A lone phenylalanine, set in a loop, is the only aromatic residue in a binding site otherwise rich in arginine, serine and leucine. The site belongs to the target, an anti-sigma factor antagonist from Nonomuraea, and its partner here is a helical minibinder of 90 residues.

Target sequence: MAVHGALDLNTSPHLEHELAKVCRQQNPPLVIMDLSGVEFCDSSGLSSLVRVWRQIDHDGGALVLIGLHGTCERLLRRTGLLERIFPAHPTLAQAQDALTRAQR

Starting binder: SLEERYLFIFIFFVAVEDMLIEAGLPRRKRRRLERILNRADRLVRRREYGRRFRRAARRFLRFIKTLSPEYRRIAYREARNFIEFQRRNN

Here is the predicted structure of the unmutated complex.
Amino acid sequence: MAVHGALDLNTSPHLEHELAKVCRQQNPPLVIMDLSGVEFCDSSGLSSLVRVWRQIDHDGGALVLIGLHGTCERLLRRTGLLERIFPAHPTLAQAQDALTRAQR
Amino acid sequence: SLEERYLFIFIFFVAVEDMLIEAGLPRRKRRRLERILNRADRLVRRREYGRRFRRAARRFLRFIKTLSPEYRRIAYREARNFIEFQRRNN
Repeated sequence: MAVHGALDLNTSPHLEHELAKVCRQQNPPLVIMDLSGVEFCDSSGLSSLVRVWRQIDHDGGALVLIGLHGTCERLLRRTGLLERIFPAHPTLAQAQDALTRAQR
Repeated sequence: SLEERYLFIFIFFVAVEDMLIEAGLPRRKRRRLERILNRADRLVRRREYGRRFRRAARRFLRFIKTLSPEYRRIAYREARNFIEFQRRNN
């Protein structure tokens, strides 16, 4: 699941809509979110990402992030969310391995 | 839920901090803001909401009011967006 442009108040409904599609197609939902295309992020965008994680977690799934950089990475690290909620990995391969381990 | 609302408020504080630093907030102000947010972070990590967190939020707001108009405008713009996000998801 790739995200492009901004992660903010205006784009969060699309993110949540795309997540709902993934959750219908996959049980439990195992999601790799690629943020490499994200150039801007604000508090609404991050809060929306937390809501997305909560839905996936509630459904017994897992969410991992790849492609962190810039504003989004700074905010996720400063909030401590990478330590508590969002495991992040440098590569797709590492993210896939992490999801395989989470299924156990 | 109440815990989720406090987490979103803390995320809002962090977003404002980052925007102010990127806009060139002077080092003395940055250090004071960092201390305010570090206390809020500890409260969130310990799930100490209510009066203690509200006090931290008031300290944050008082700090914003000490800033020049250009920095205050940045904080208020993010606050309007945050409020709209809360309204939409309630």

Every structure below is modelled, and every verdict on binding is a prediction drawn from those models, not a measurement. Each candidate is made from the current lead, initially the starting binder, and compared with it. Substitutions are always in the binder.

## Candidate 1: Asn38Asp

Asn38, in the binder's second helix, hydrogen-bonds to target Arg78. Would you agree that Asn38Asp makes a better binder than the current lead?

The prediction disagrees: the two are about equal. Asp38 forms a salt bridge with the same arginine, perhaps worth little more than the hydrogen bond once the charges have shed their water. The starting binder remains the lead.

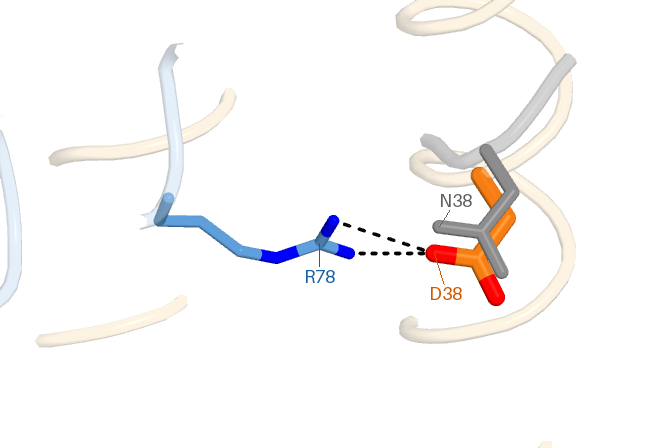
Asn38Asp beside target Arg78, with the old side chain in gray, the new one in orange and the target residue in blue. Throughout, dashed lines are the polar contacts of just the one model drawn; the text follows the consensus of the predictions, so the two can differ.

## Candidate 2: Asn38His

Asn38His replaces the same hydrogen-bonding partner of target Arg78 with a ring. Does it damage the interface?

Yes, binding is predicted to suffer. His38 makes no lasting contact with the target. Binder Asp18 picks up a salt bridge to Arg78, while binder Val14 loses its contact with target Leu75. Histidine probably fits beside the arginine less well than the compact, oxygen-bearing asparagine and aspartate.

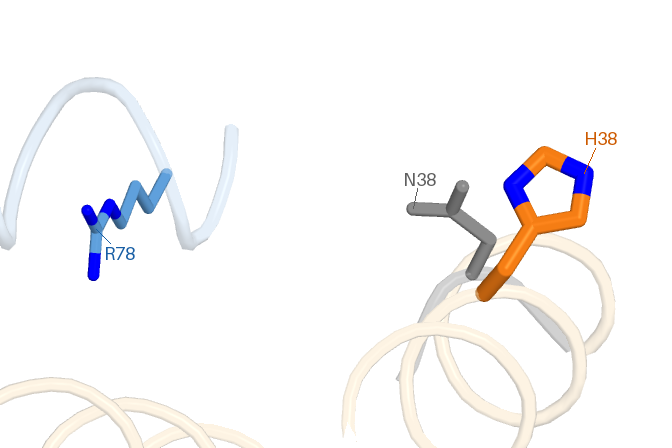
Asn38His shown with target Arg78.

## Candidate 3: Leu7Glu

Leu7, in the binder's first helix, rests against target Leu81. Should you worry that Leu7Glu might wreck binding?

No, it seems to leave predicted binding alone. Glu7 forms salt bridges with target Arg54 and Arg84, which plausibly make up for the lost hydrophobic contact. The lead keeps its leucine.

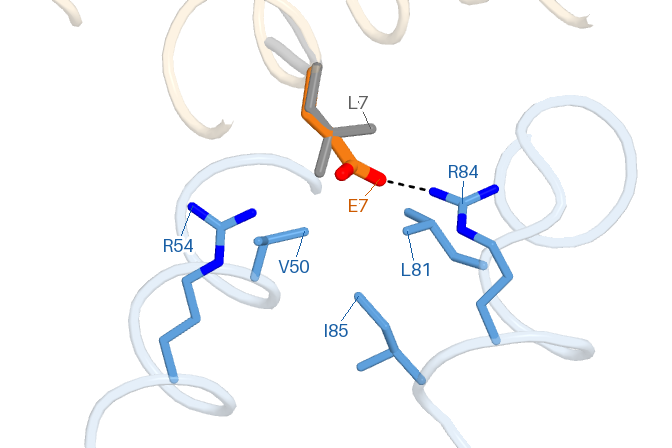
Leu7Glu among target Val50, Arg54, Leu81, Arg84 and Ile85.

## Candidate 4: Phe85Asp

Phe85, in the binder's fourth helix, lies across target Leu9, Ser44, Ser47 and Ser48. Does binding get worse or better with Phe85Asp?

Better, according to the prediction, and this candidate becomes the current lead. Asp85 still touches Leu9 and Ser44 and adds a salt bridge to target Arg51. Elsewhere, binder Met19 settles against target Asp42, and binder Phe8 loses contact with Arg51. A patch of serines beside an arginine probably suits a small acid better than a large nonpolar ring.

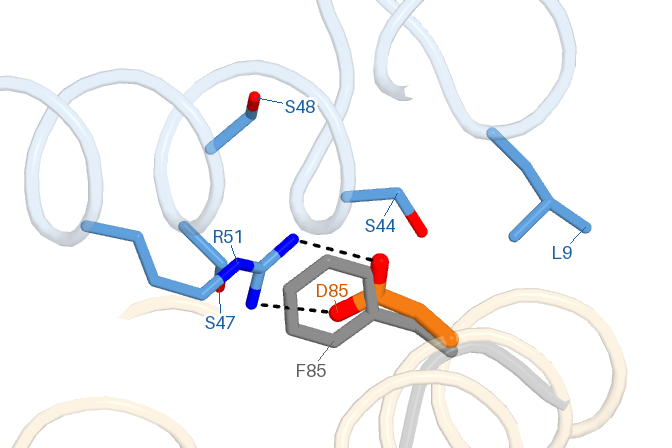
Phe85Asp with target Leu9, Ser44, Ser47, Ser48 and Arg51.

## Candidate 5: Phe12Tyr

Phe12, in the binder's first helix, only grazes target Ser43. Is Phe12Tyr, which adds a hydroxyl group, an upgrade over the current lead?

No, it is predicted to be a sideways move. Tyr12 brushes Ser43 just as lightly, so the hydroxyl apparently finds no useful partner. Phe12 stays.

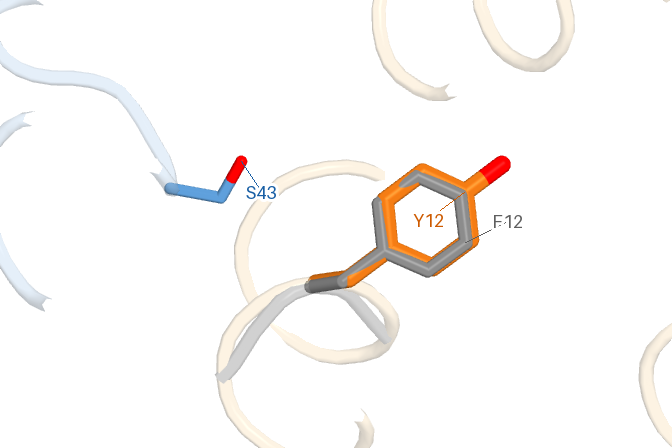
Phe12Tyr near target Ser43.

## Candidate 6: Asn38Asp alongside Asp85

Binder Asn38 still hydrogen-bonds to target Arg78 in the lead carrying Asp85. Suppose someone claims that Asn38Asp improves binding in this setting. Do you agree or disagree?

Disagree, since predicted binding is again about equal. A salt bridge to Arg78 replaces the hydrogen bond, as before, suggesting that either kind of polar contact serves here. Asn38 is retained.

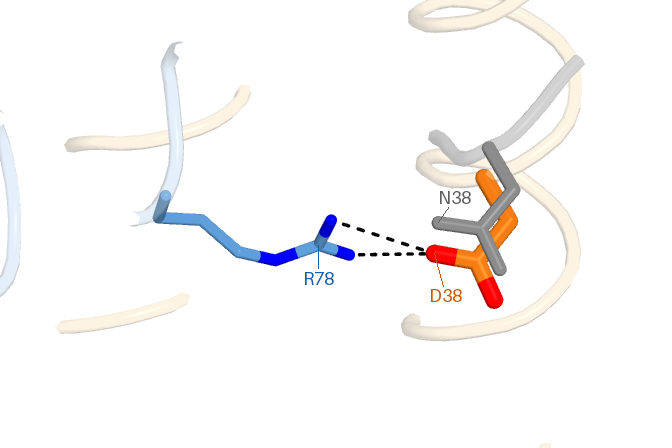
Asn38Asp next to target Arg78.

## Candidate 7: Ile21Glu

Ile21, in the binder's first helix, has no consistent contact with the target. Does Ile21Glu harm the interface?

No, binding is expected to hold. Glu21 does not engage the target either, so extra negative charge seems to gain nothing without a partner, even against an arginine-rich site. The lead is unchanged.

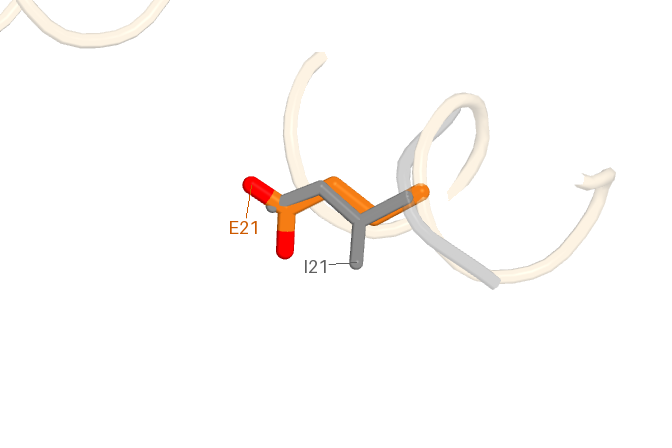
Ile21Glu, with no target residue close enough to be drawn.

## Candidate 8: Met19Lys

Met19, in the binder's first helix, leans on target Asp42 in the current lead. Is there reason to fear that Met19Lys might ruin binding?

Yes, binding is predicted to worsen greatly. Despite its positive charge, Lys19 forms no salt bridge with Asp42 and merely skims target Phe40. Binder Glu22 also loses its salt bridge to target Arg74. The position probably needs methionine's uncharged packing, which a strongly hydrated lysine supplies poorly.

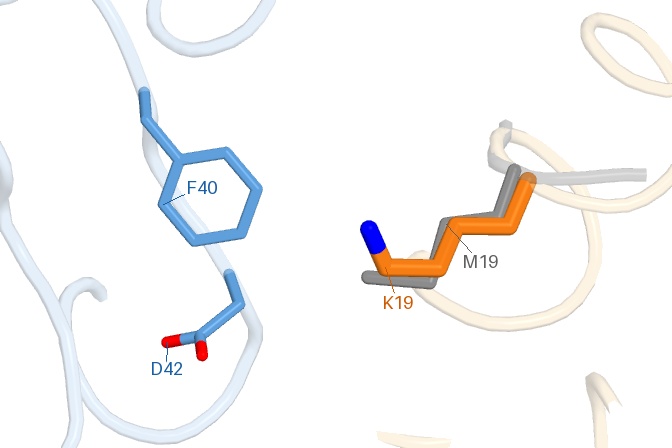
Met19Lys with target Phe40 and Asp42.

## Candidate 9: Asp18Pro

Asp18, in the binder's first helix, forms a salt bridge with target Arg74 and touches target Leu75. Does Asp18Pro make binding worse or better?

Far worse, by the prediction, and the binder can no longer be placed reliably on the target. Proline removes the charge and lacks the backbone hydrogen that a helix needs. Either the lost salt bridge or a distorted helix could be responsible, and this candidate cannot separate them.

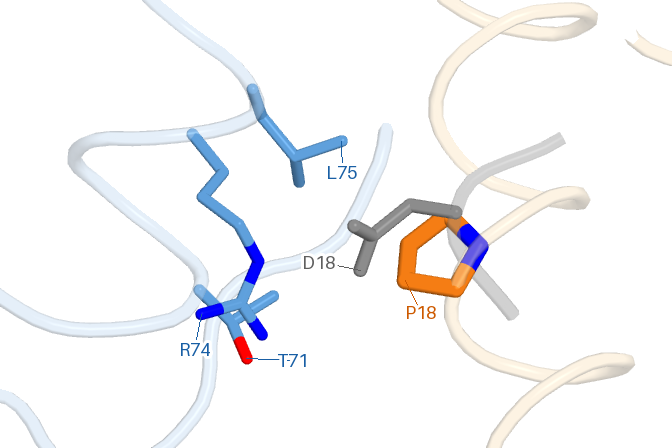
Asp18Pro with target Thr71, Arg74 and Leu75.

## Candidate 10: Glu78Tyr

Glu78, in the binder's fourth helix, hydrogen-bonds to both the backbone and side chain of target Ser43, but sits near the like charge of target Asp42. Is Glu78Tyr an upgrade?

No, it is a large predicted downgrade. Tyr78 loses the hydrogen bonds and makes only glancing contact with target Phe40 and Asp42. Binder Val14 also parts from target Leu75, and binder Met19 from Asp42. The hold on Ser43 appears to be worth much more than any relief from repulsion.

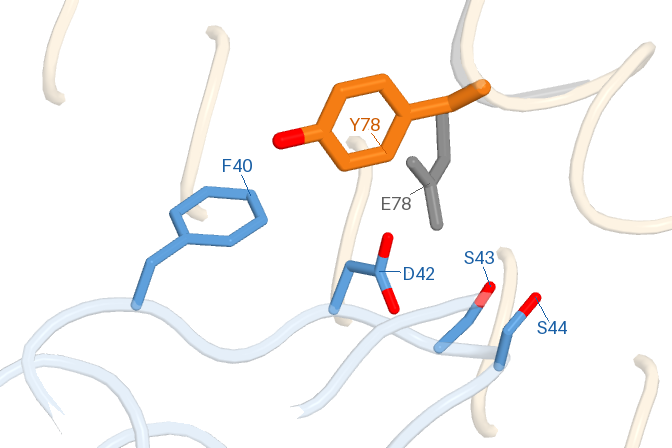
Glu78Tyr with target Phe40, Asp42, Ser43 and Ser44.

## Candidate 11: Asn81Arg

Asn81, in the binder's fourth helix, touches target Leu9 and shares a backbone hydrogen bond with target Ser44. Would you agree that Asn81Arg outperforms the current lead?

The models disagree and put them about level. Arg81 keeps the Leu9 contact and gains salt bridges to target Asp8 and Asp42, but the hydrogen bond is gone. That loss, with the cost of immobilizing a long side chain, may cancel the gain. Asn81 stays.

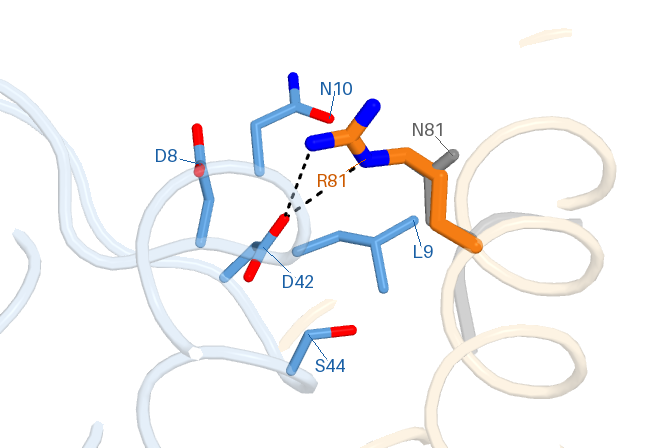
Asn81Arg among target Asp8, Leu9, Asn10, Asp42 and Ser44.

## Candidate 12: Arg88Tyr

Arg88, near the end of the binder's fourth helix, lies against target Leu9 and Pro13 and hydrogen-bonds to the Leu9 backbone. Does Arg88Tyr damage the interface?

Yes, predicted binding suffers. Tyr88 finds no stable contact with the target. Arginine's flexible reach and hydrogen-donating tip probably let it engage a backbone that the rigid ring cannot.

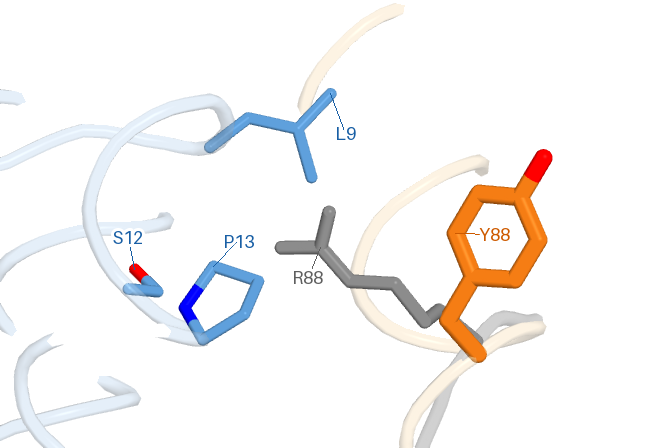
Arg88Tyr with target Leu9, Ser12 and Pro13.

## Candidate 13: Val14His

Val14, in the binder's first helix, nestles among target Leu75, Arg78 and Thr79. Should you be concerned that Val14His might wreck binding?

Yes, binding is predicted to worsen sharply. The models yield no trustworthy arrangement of the complex, so there are no new contacts to interpret. A larger, polar ring may simply not fit the space that valine fills.

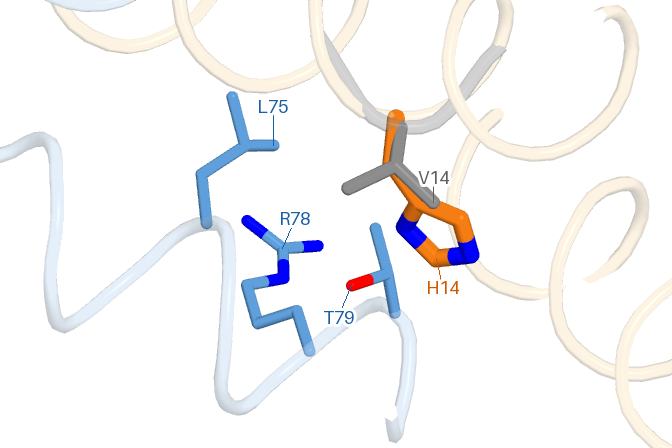
Val14His with target Leu75, Arg78 and Thr79.

## Candidate 14: Val14Asn

Val14Asn stays closer in size to the valine that sits against target Leu75, Arg78 and Thr79. Does binding get worse or better?

Much worse, in the prediction. Asn14 still touches Arg78 and Thr79 but loses Leu75. Bulk alone therefore seems an incomplete explanation at this position, which probably also needs a nonpolar surface against the leucine.

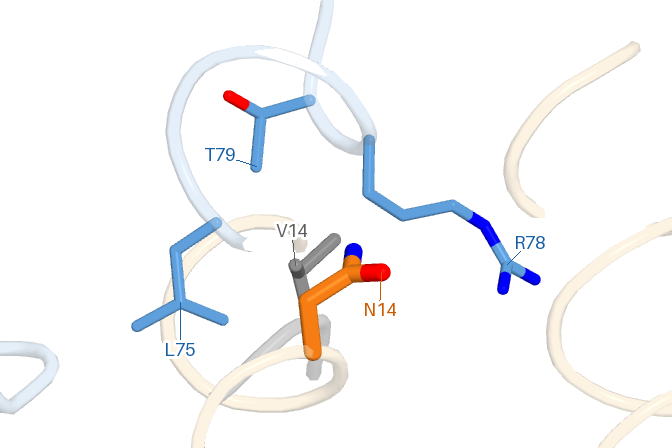
Val14Asn beside target Leu75, Arg78 and Thr79.

## Candidate 15: Glu84Leu

Glu84, in the binder's fourth helix, rests on target Leu9. Is the more hydrophobic Glu84Leu a step up from the current lead?

No, the computed result is a step sideways. Leu84 touches the same leucine, and glutamate's carbon stem may already supply what this contact can offer. The lead keeps Glu84.

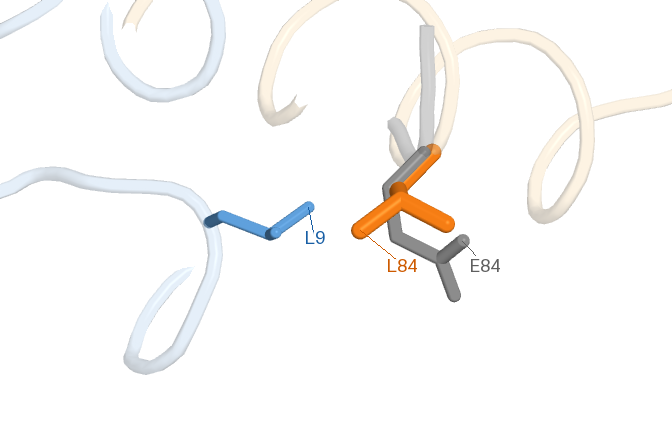
Glu84Leu next to target Leu9.

## Candidate 16: Glu22Arg

Glu22, in the binder's first helix, forms a salt bridge with target Arg74. Do you agree or disagree that Glu22Arg gives a better binder?

Disagree, as it is predicted to bind worse. Arg22 still lies against Arg74, but two positive charges are now close together. Exchanging attraction for repulsion is the likely cause.

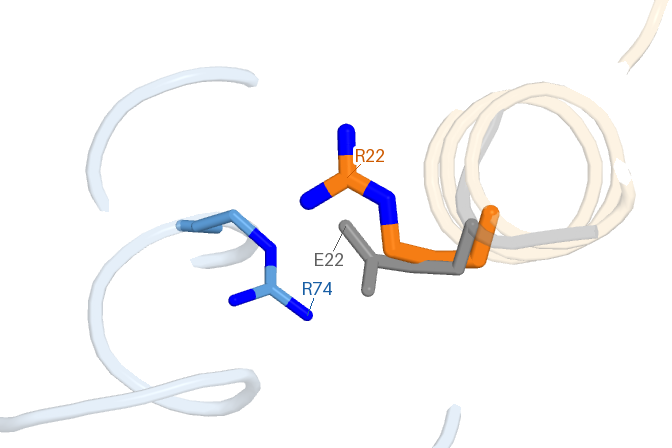
Glu22Arg beside target Arg74.

## Candidate 17: Glu4Leu

Glu4, early in the binder's first helix, lies along target Arg54 and forms a salt bridge with it. Does Glu4Leu harm the interface?

No, it is predicted to benefit binding, and this candidate, which also carries Asp85, becomes the current lead. Leu4 gives up the salt bridge but stays against Arg54. No new contact explains the gain, though leucine may cover the arginine's nonpolar stem better, and it generally favors a helix.

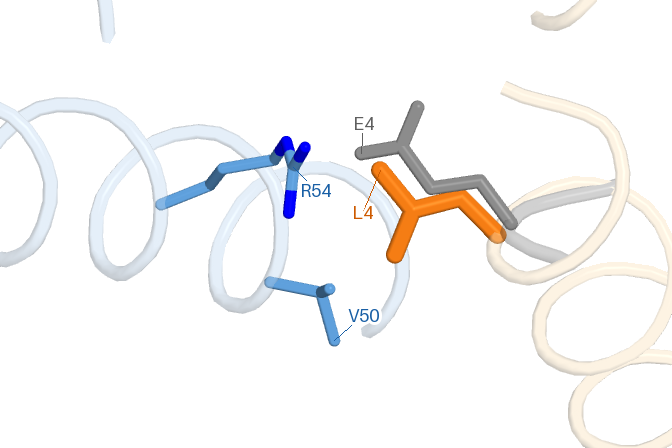
Glu4Leu with target Val50 and Arg54.

## Candidate 18: Ala79Leu

Ala79, in the binder's fourth helix, makes no regular contact with the target. Should you worry that the added bulk of Ala79Leu might spoil binding?

No, predicted binding stays about the same. Leu79 does not engage the target either. Binder Leu37 gains contact with target Arg78 while binder Asn81 loses its backbone hydrogen bond with target Ser44, shifts that may offset each other. Ala79 stays.

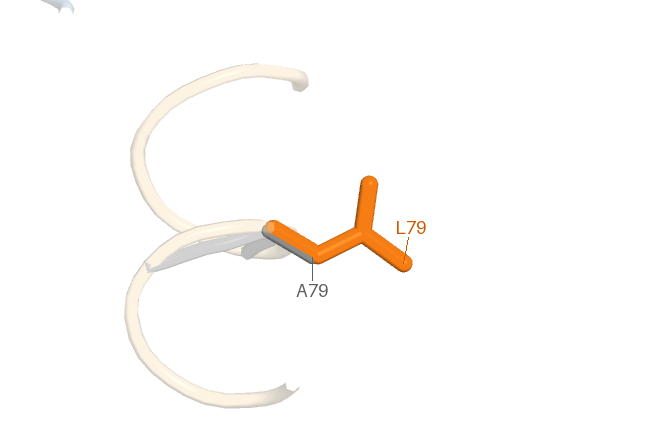
Ala79Leu, with no target residue near enough to appear.

## Candidate 19: Val14Trp

Val14Trp puts a very large side chain where the binder's valine meets target Leu75, Arg78 and Thr79. Does binding become worse or better?

Far worse, the models predict. Trp14 touches Arg78 and Thr79 but not Leu75, and binder Asn38 loses its hydrogen bond to Arg78. Together with histidine and asparagine, tryptophan suggests that this position needs to be both small and nonpolar.

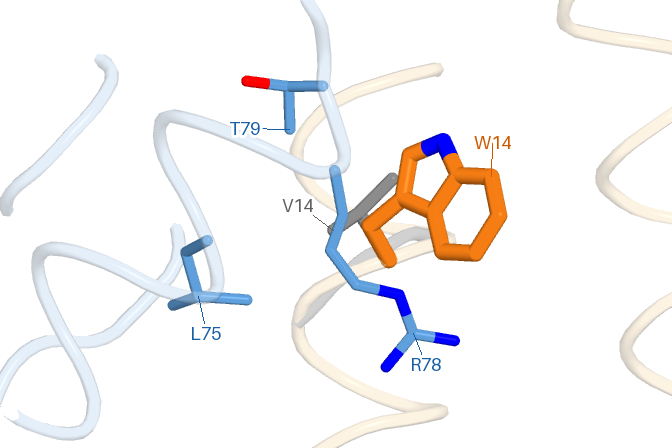
Val14Trp among target Leu75, Arg78 and Thr79.

## What the target asks of a binder

The best design overall is candidate 17, carrying Glu4Leu + Phe85Asp. It is predicted to bind better than the starting binder, and its interface is modelled with confidence.

Final sequence: SLELRYLFIFIFFVAVEDMLIEAGLPRRKRRRLERILNRADRLVRRREYGRRFRRAARRFLRFIKTLSPEYRRIAYREARNFIEDQRRNN

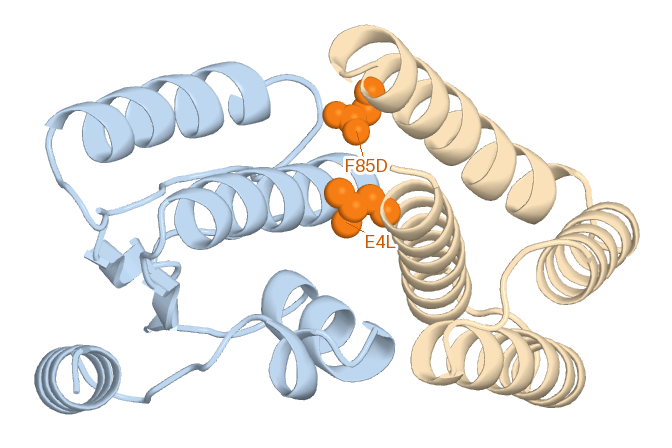
The whole final complex, with the target in pale blue, the binder in pale orange and the side chains of Glu4Leu + Phe85Asp as orange spheres.

The binder's first and fourth helices carry most of the modelled interface. On the first, the predictions strongly favor small, nonpolar Val14 against target Leu75, Arg78 and Thr79. Binder Phe8, Phe10, Ile11 and Ala15 extend this packing, though none is tested. Also favored are leucine at binder position 4, methionine at 19 and an acid at 22 facing target Arg74, which binder Asp18 engages too.

On the fourth helix, the predictions favor well-placed polar groups: Glu78 for target Ser43, Asp85 for target Arg51, and Arg88 for the backbone of target Leu9. On the second, asparagine and aspartate serve about equally at position 38. Binder positions 7, 12, 21, 79, 81 and 84 tolerate the substitutions tried, and a new salt bridge does not guarantee a predicted gain.

The predictions argue against bulky or polar residues at binder position 14, proline at 18, positive charge at 19 or 22, and rings in place of the hydrogen-bonding side chains at 38, 78 and 88.